A phenylalanine on a strand of the ATP synthase epsilon chain from Pseudomonadota marks the site studied here, a hydrophobic patch bordered by glutamates. All structures and binding effects described are predicted by computation, and none has been measured.

Target sequence: MTEKIAFDLVSPERLLLSGEAEIITVPGADGDMGVMVGHMPLISTLRPGVIDVKGGTNGDERFYVTGGFVEISPGKLTVLAEEAVPVAELDAAALDLRIKNAEEDVALAKSDNERTKAQEALDYVRGLRSTL

Starting 64-residue minibinder: SEARREIANLPPEERRKLREEIENILQRALEQRIEQGASDEAVEEVIRFRERFFRRWDRIIGPQ

A model of the two together, with the target as the first chain:
């Protein structure tokens, strides 16, 4: 019998995921961190990247997050992310089109502010695409 | 299983408790950075994340 850690993944706009998993890997500030029951309590910042859930209630799942915070407490992990997208929902062809459109937005930007925002949007969709 | 739910679709009491839990986590993150002597910018990063997170939350769900 494999012990599981309870976890919540919370984004304001899209998802609340509650469950249990054997191991959850998060993109921590110092690198990817695998979390299992018994892990030392901590709070840390997350970098943009993939949360990998193994042995969960719905099987194995992956989520792309744009950053946030993780808290580990006894028996529970909570992830707070501004955006969290299940990788299973992503469509490579649709993302390739979105990347093309985002690249054009960067190329057409007329101000530093507009270019910075366009580049952030491009980086986001490229991050999503990189999970496929 | 019912692992995935939209926050807007949670029972109001459950949503209120979740919001409180999130606020407590961010408060603990803020306090940790202050205790560790983090820069004003690092402390403000937590504050700005909280503002963006709950601005989106309030836009979708409404103020708590």
């Amino acid at each position: 019998m494999t012990e599981k850690i309870a976890f919540d993944l919370v984004s304001p706009e899209r998802l609340l995921l509650s469950g249990e998993a054997e191991i959850i890997t998060v993109p921590g500030a110092d690198g990817d961190m695998g979390v299992m029951v018994g892990h030392m309590p901590l709070i840390s910042t997350l970098r943009p990247g993939v949360i990998d859930v193994k042995g969960g209630t719905n099987g194995d799942e992956r989520f792309y997050v744009t950053g946030g915070f993780v808290e580990i407490s006894p028996g529970k992990l909570t992830v707070l992310a501004e955006e969290a997208v299940p990788v299973a929902e992503l469509d490579a062809a649709a993302l390739d089109l979105r990347i093309k459109n985002a690249e054009e937005d960067v190329a057409l930007a007329k101000s530093d502010n507009e270019r910075t925002k366009a580049q952030e949007a491009l980086d986001y969709v490229r991050g999503l695409r990189s999970t496929l | 299983s019912e692992a995935r739910r939209e926050i807007a679709n949670l029972p109001p009491e459950e949503r209120r408790k979740l919001r409180e839990e999130i606020e407590n986590i961010l408060q603990r993150a803020l306090e940790q950075r202050i205790e560790q002597g983090a820069s004003d910018e690092a402390v403000e990063e937590v504050i700005r994340f909280r503002e963006r997170f709950f601005r989106r939350w309030d836009r979708i769900i409404g103020p708590q």

The binder lays two helices across target Phe69 and Leu80, while its N-terminal loop runs beside the strand carrying target Leu16. Each round mutates the current lead, initially this starting design, and mutations are carried forward only where stated.

In round 1, R4P+I25V yields a binder predicted to grip the target more firmly. Loop residue Arg4 gives up salt bridges to target Glu61 and Glu89, and Pro4 rests against target Leu16, possibly stiffening the loop. In the first helix, the smaller Val25 still meets target Glu71, Thr78 and Leu80. Both mutations enter the current lead, their contributions unresolved.

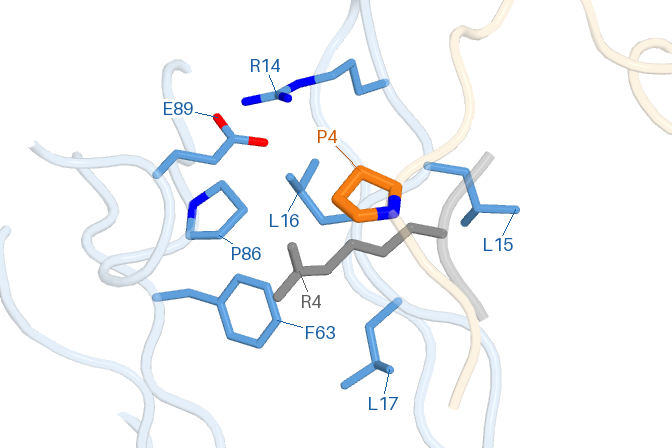
R4P near target Leu16, Pro86 and Glu89, with the old side chain gray, the new one orange and target residues blue. Throughout, dashed lines are the polar contacts of just the one model drawn; only those that persist from model to model count as bonds in the text.

In round 2, Q32L+F49L leaves the design a far weaker predicted binder. Leu32, in the first helix, cannot make the glutamine's hydrogen bond to the backbone of target Ile43. In the second helix, Leu49 still touches target Phe69 but no longer reaches target Leu80, suggesting that it covers the patch less fully than a ring.

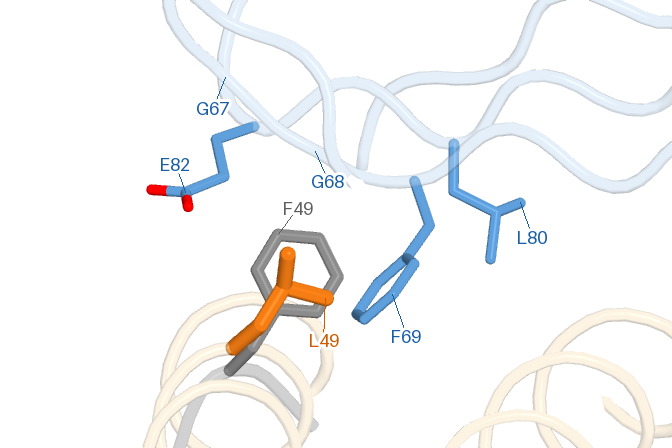
F49L beside target Gly68, Phe69, Leu80 and Glu82.

Bearing S1N+I22T in round 3, the binder is predicted to bind less strongly. Asn1 loses the terminal serine's hydrogen bonds to target Thr57 and Glu61. Thr22 stays against target Leu80, but its small polar side chain probably suits that neighbor less than isoleucine does.

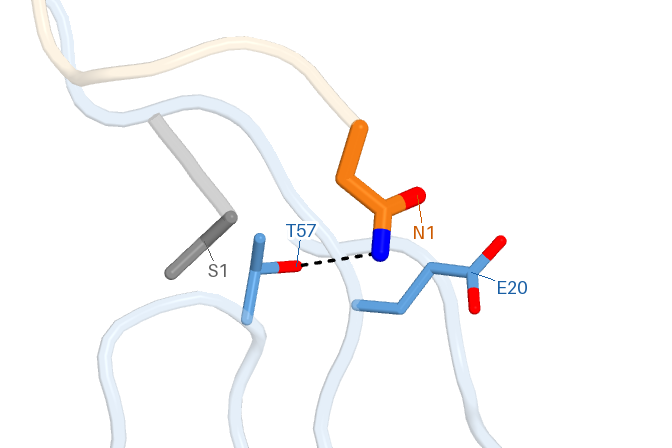
S1N near target Glu20 and Thr57, with the old binder laid onto the new pose.

In round 4, R5W+F49Q yields a far looser computed grip than the current lead. Trp5 preserves a backbone hydrogen bond to target Leu15, whereas Gln49 keeps only target Phe69 from the ring's broad footprint. Lost hydrophobic coverage is a plausible cause, although loop contacts with target Arg14 and Leu15 also disappear.

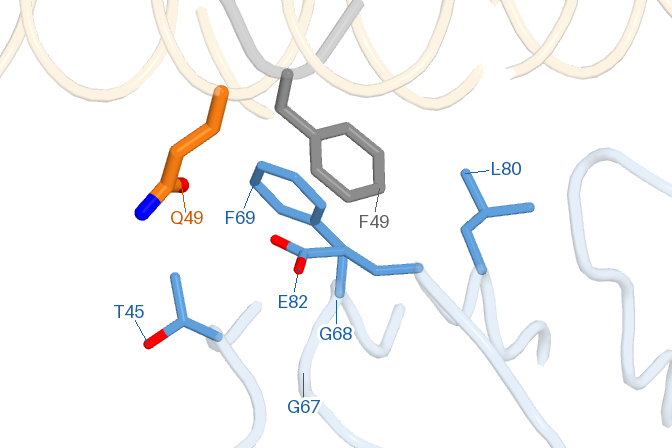
F49Q among target Thr45, Gly68, Phe69, Leu80 and Glu82.

In round 5, S1A+V25L leaves a weaker binder in the prediction. Ala1 exchanges the serine's contacts for a backbone hydrogen bond to target Asn58. Leu25 touches the same target residues as valine, so the contacts offer no clear explanation.

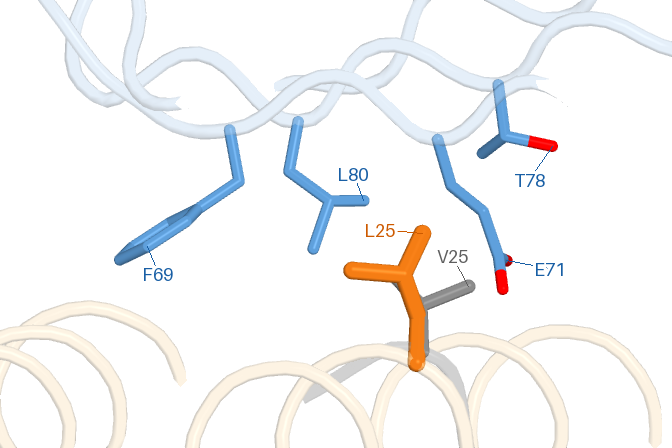
V25L facing target Phe69, Glu71, Thr78 and Leu80.

With E21H+V46P in round 6, the binder is expected to bind more strongly. Binder Glu21 forms a salt bridge with target Lys76 but also lies near the negative target Asp8. His21 instead hydrogen-bonds to target Thr78, plausibly relieving repulsion, while Pro46 keeps valine's contact with target Phe69. Both mutations join the current lead, and neither can be credited alone.

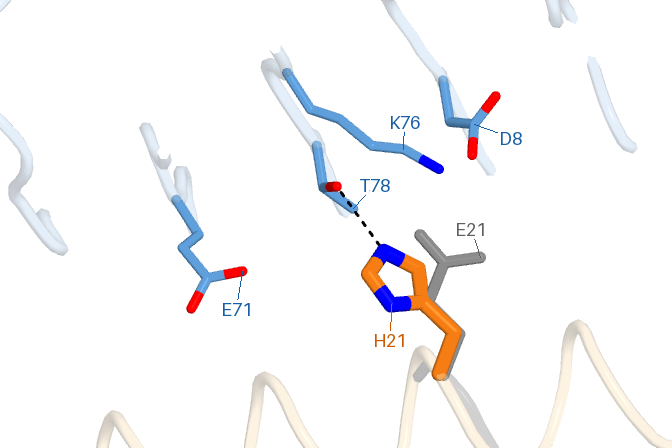
E21H among target Asp8, Glu71, Lys76 and Thr78.

In round 7, L18E+A29G yields a binder modelled to hold the target far less firmly. Glu18 replaces hydrophobic contact with target Val10 by a negative charge near target Asp8. Gly29 lacks the methyl group that meets target Phe69, and it may also destabilize the first helix.

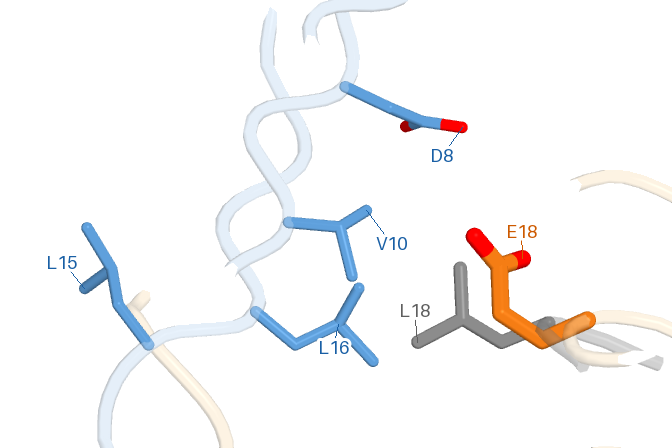
L18E near target Asp8, Val10, Leu15 and Leu16.

In round 8, F53V+R56H leaves a much weaker predicted binder. Phe53 of the second helix lies against target Ser11 and Pro12, whereas valine only grazes the proline. His56 hydrogen-bonds to target Glu13 but loses arginine's salt bridges to target Glu13 and Glu83 and its bond to the backbone of target Glu82.

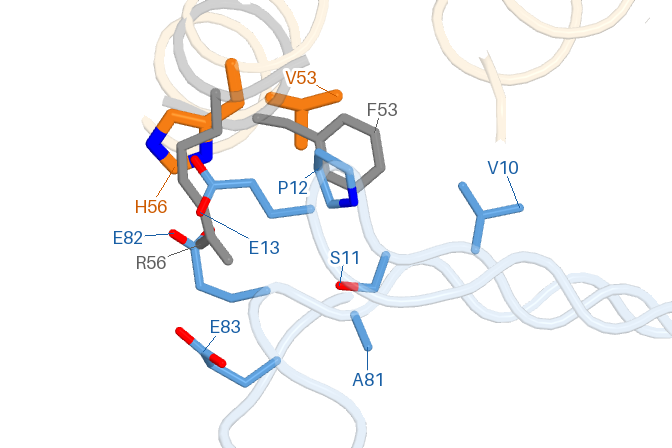
F53V+R56H beside target Ser11, Pro12, Glu13, Glu82 and Glu83.

Carrying L26Q+R56H in round 9, the binder is computed to bind far less strongly. Gln26 loses leucine's contact with target Phe69 and places a polar amide against target Leu80. Histidine again removes the salt bridges at binder position 56, probably being too short and too weakly charged to replace arginine.

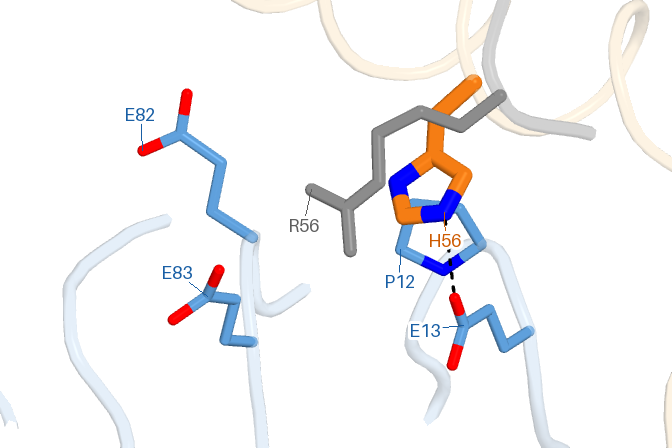
R56H with target Pro12, Glu13, Glu82 and Glu83.

In round 10, F49I+R52K yields a less firm predicted grip. Lys52 preserves the salt bridge to target Glu82, while Ile49 retains target Gly68 and Phe69 but loses target Leu80, Ala81 and Glu82. The shrunken footprint again suggests that the aromatic ring fits best.

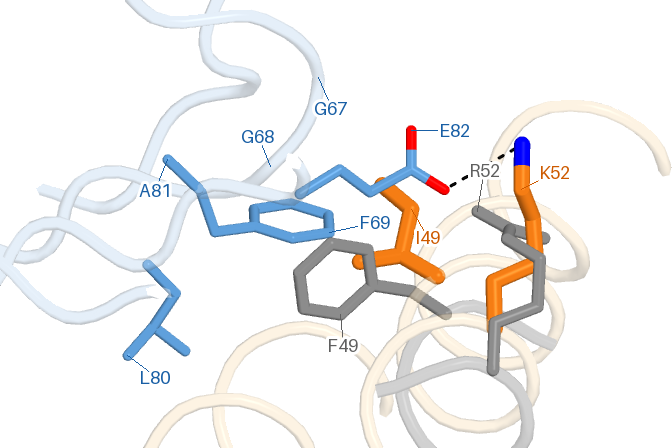
F49I+R52K near target Gly68, Phe69, Leu80, Ala81 and Glu82.

In round 11, L26K+R28E leaves the design a far weaker binder by prediction. No reliable pose emerges, so the new contacts are unknown. Presumably lysine is a poor substitute for a leucine lying on target Phe69 and Leu80, and glutamate cannot replace the arginine paired with target Glu71.

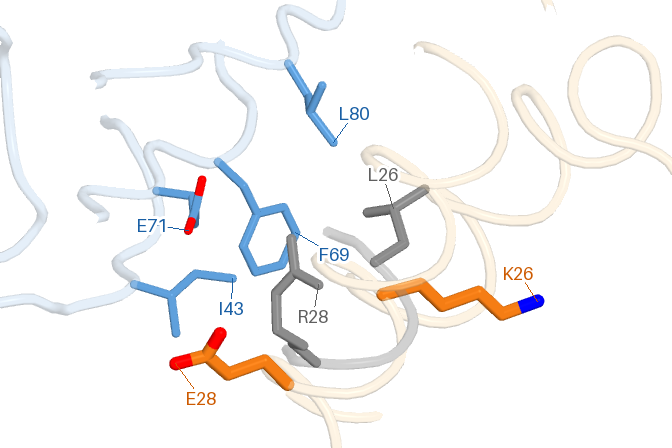
L26K+R28E with target Ile43, Phe69, Glu71 and Leu80.

Bearing I7D+F53L in round 12, the binder is predicted to bind much less strongly. Binder Ile7 lies along target Glu13, Arg14 and Leu15, with a backbone hydrogen bond to the glutamate, but Asp7 scarcely meets this stretch. The pose shifts, and binder Pro4 and Arg5 lose their contacts, suggesting that the loop peels away. Leu53 keeps target Pro12 but loses target Ser11.

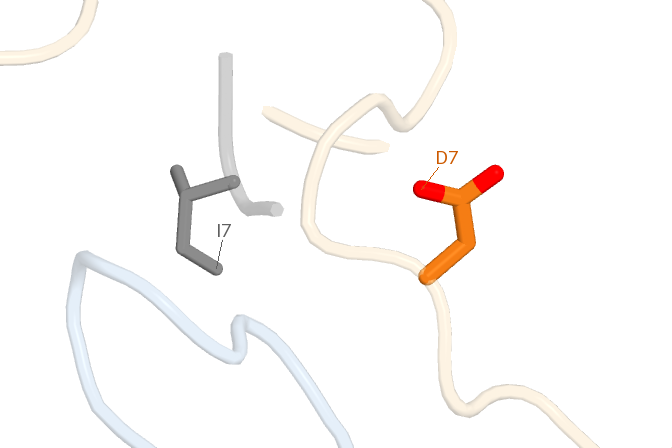
I7D with the old binder laid onto the new pose and no target residue close enough to draw.

In round 13, S1A+R28E yields a far looser modelled grip. Ala1 touches target Asn58 without the earlier hydrogen bond. Glu28 turns the salt bridge with target Glu71 into a meeting of like charges, a likely penalty, and binder Gln32 loses its bond to target Ile43.

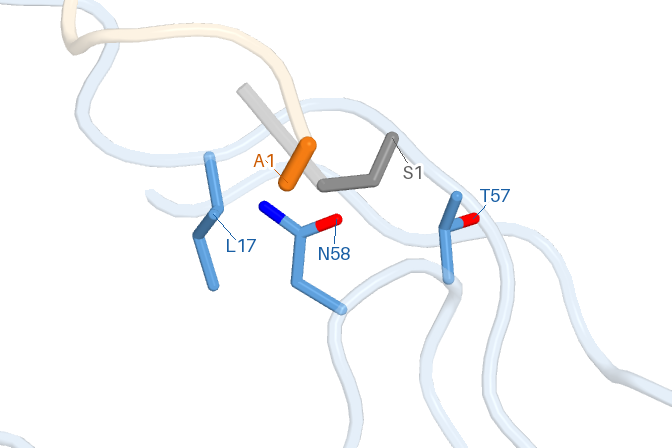
S1A near target Leu17, Thr57 and Asn58.

In round 14, P4R+E6G leaves a much weaker computed binder. The restored Arg4 loses proline's close contact with target Leu16 without recovering its original salt bridges, and Gly6 largely gives up contact with target Arg14. Removing a proline while adding a glycine may make the loop too flexible.

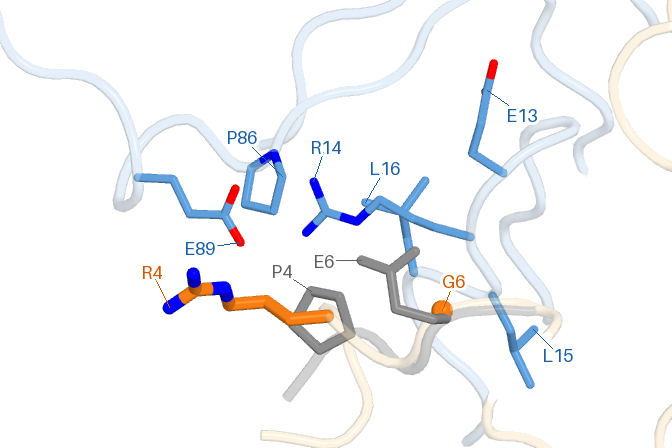
P4R+E6G beside target Arg14, Leu16, Pro86 and Glu89.

With E6R+R56H in round 15, the binder is expected to bind less strongly. Arg6 only brushes target Arg14, whose charge may suit the original glutamate better, and His56 again forfeits the salt bridges. Binder Trp57 gains contact with target Pro12, apparently without making up the loss.

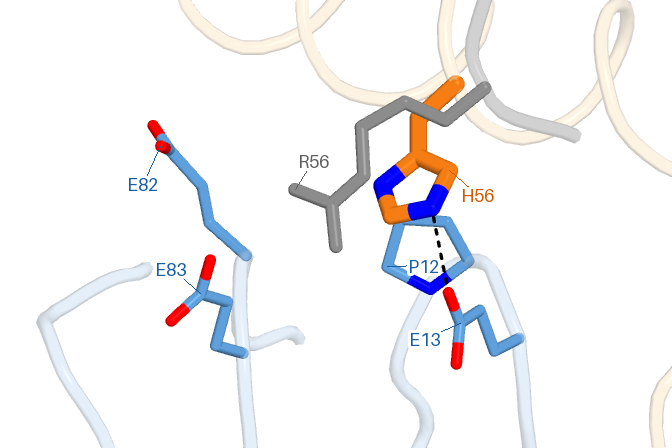
R56H facing target Pro12, Glu13, Glu82 and Glu83.

In round 16, R33K+R56F yields a binder predicted to grip far less firmly. Lys33 loses arginine's hydrogen bond to target Thr45. Phe56 lies against target Pro12 and Glu13 but offers no charge to the surrounding glutamates, suggesting that bulk alone is insufficient here.

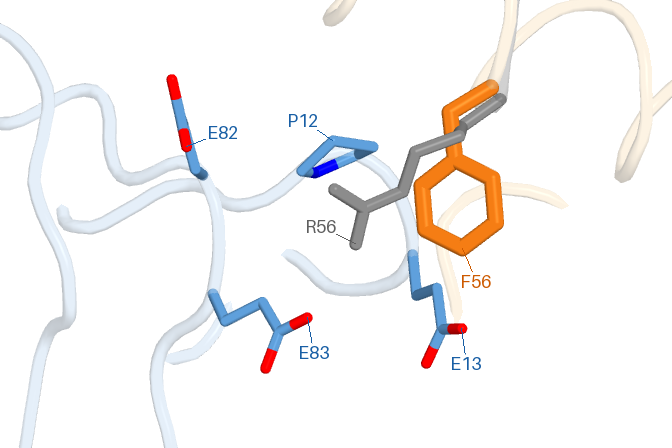
R56F among target Pro12, Glu13, Glu82 and Glu83.

In round 17, V25E+I60K leaves an about equally good predicted binder, and the current lead stands. Glu25 approaches the like charge of target Glu71 yet touches target Thr78 and Leu80, which may compensate. Lys60 contacts target Glu13 as isoleucine does, forming no salt bridge. The mutations may be individually neutral or may cancel.

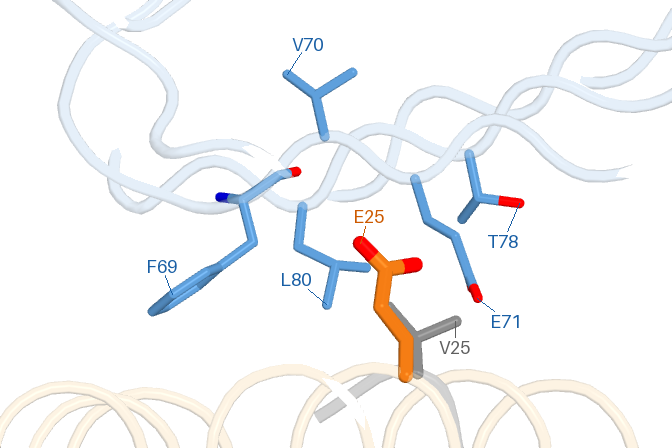
V25E near target Phe69, Glu71, Thr78 and Leu80.

Bearing E2G+I60A in round 18, the binder is computed to bind more strongly, and it becomes the current lead. Binder position 2 only skims the target before and after, Ala60 keeps contact with target Glu13, and binder Arg56 now also nestles against that glutamate. These changes explain little, although removing a negative charge near an acidic surface could help.

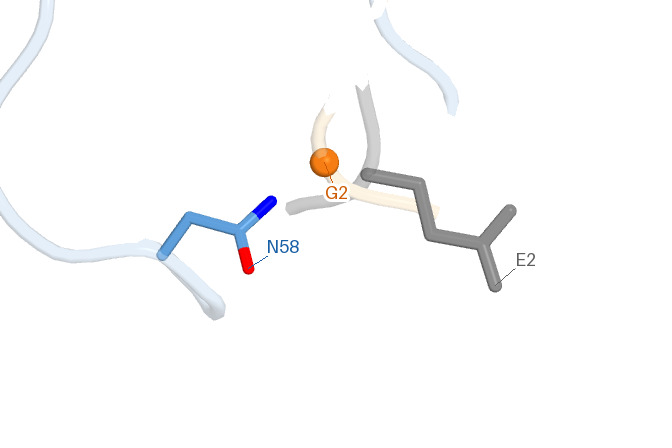
E2G beside target Asn58.

In round 19, I7R+V25W yields a far weaker predicted grip. Arg7 retains only target Arg14 and loses the backbone bond to target Glu13. Trp25 gains target Phe69 and Val70 and a hydrogen bond to target Glu71, but binder His21, Ala29 and Gln32 lose interactions. The large ring may wedge the first helix away.

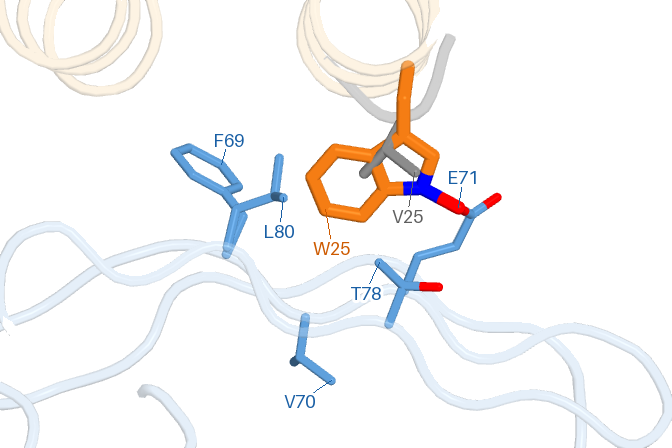
V25W against target Phe69, Val70, Glu71, Thr78 and Leu80.

The best design overall comes from round 18. It carries E2G+R4P+E21H+I25V+V46P+I60A, has a confidently modelled interface and is predicted to bind far more strongly than the start.

Final sequence: SGAPREIANLPPEERRKLREHIENVLQRALEQRIEQGASDEAVEEPIRFRERFFRRWDRAIGPQ

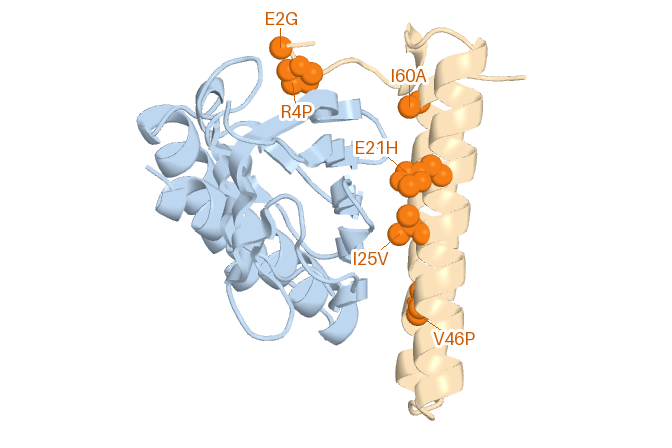
The whole final complex, with the target pale blue, the binder pale orange and side chains that differ from the start as orange spheres.

The predictions favor a hydrophobic center with a polar rim, although paired mutations make each assignment an inference. Binder Ile22, Leu26, Ala29, Pro46 and the aromatic Phe49 cover the patch formed by target Phe69 and Leu80, while binder Leu18 and Phe53 extend coverage toward target Val10 and Pro12. At the rim, binder Arg28, Arg52 and Arg56 supply positive charge to the target's glutamates, and binder His21, Gln32 and Arg33 provide hydrogen bonds. In the binder's loop, Pro4, Glu6 and Ile7 appear to support backbone pairing with the target, and small side chains suffice at binder positions 2, 25 and 60.

The predictions disfavor shrinking either interface phenylalanine, placing polar groups at binder positions 18, 22, 26 or 49, putting a charge at position 7 or great bulk at position 25, and removing the positive charge at position 28 or 56.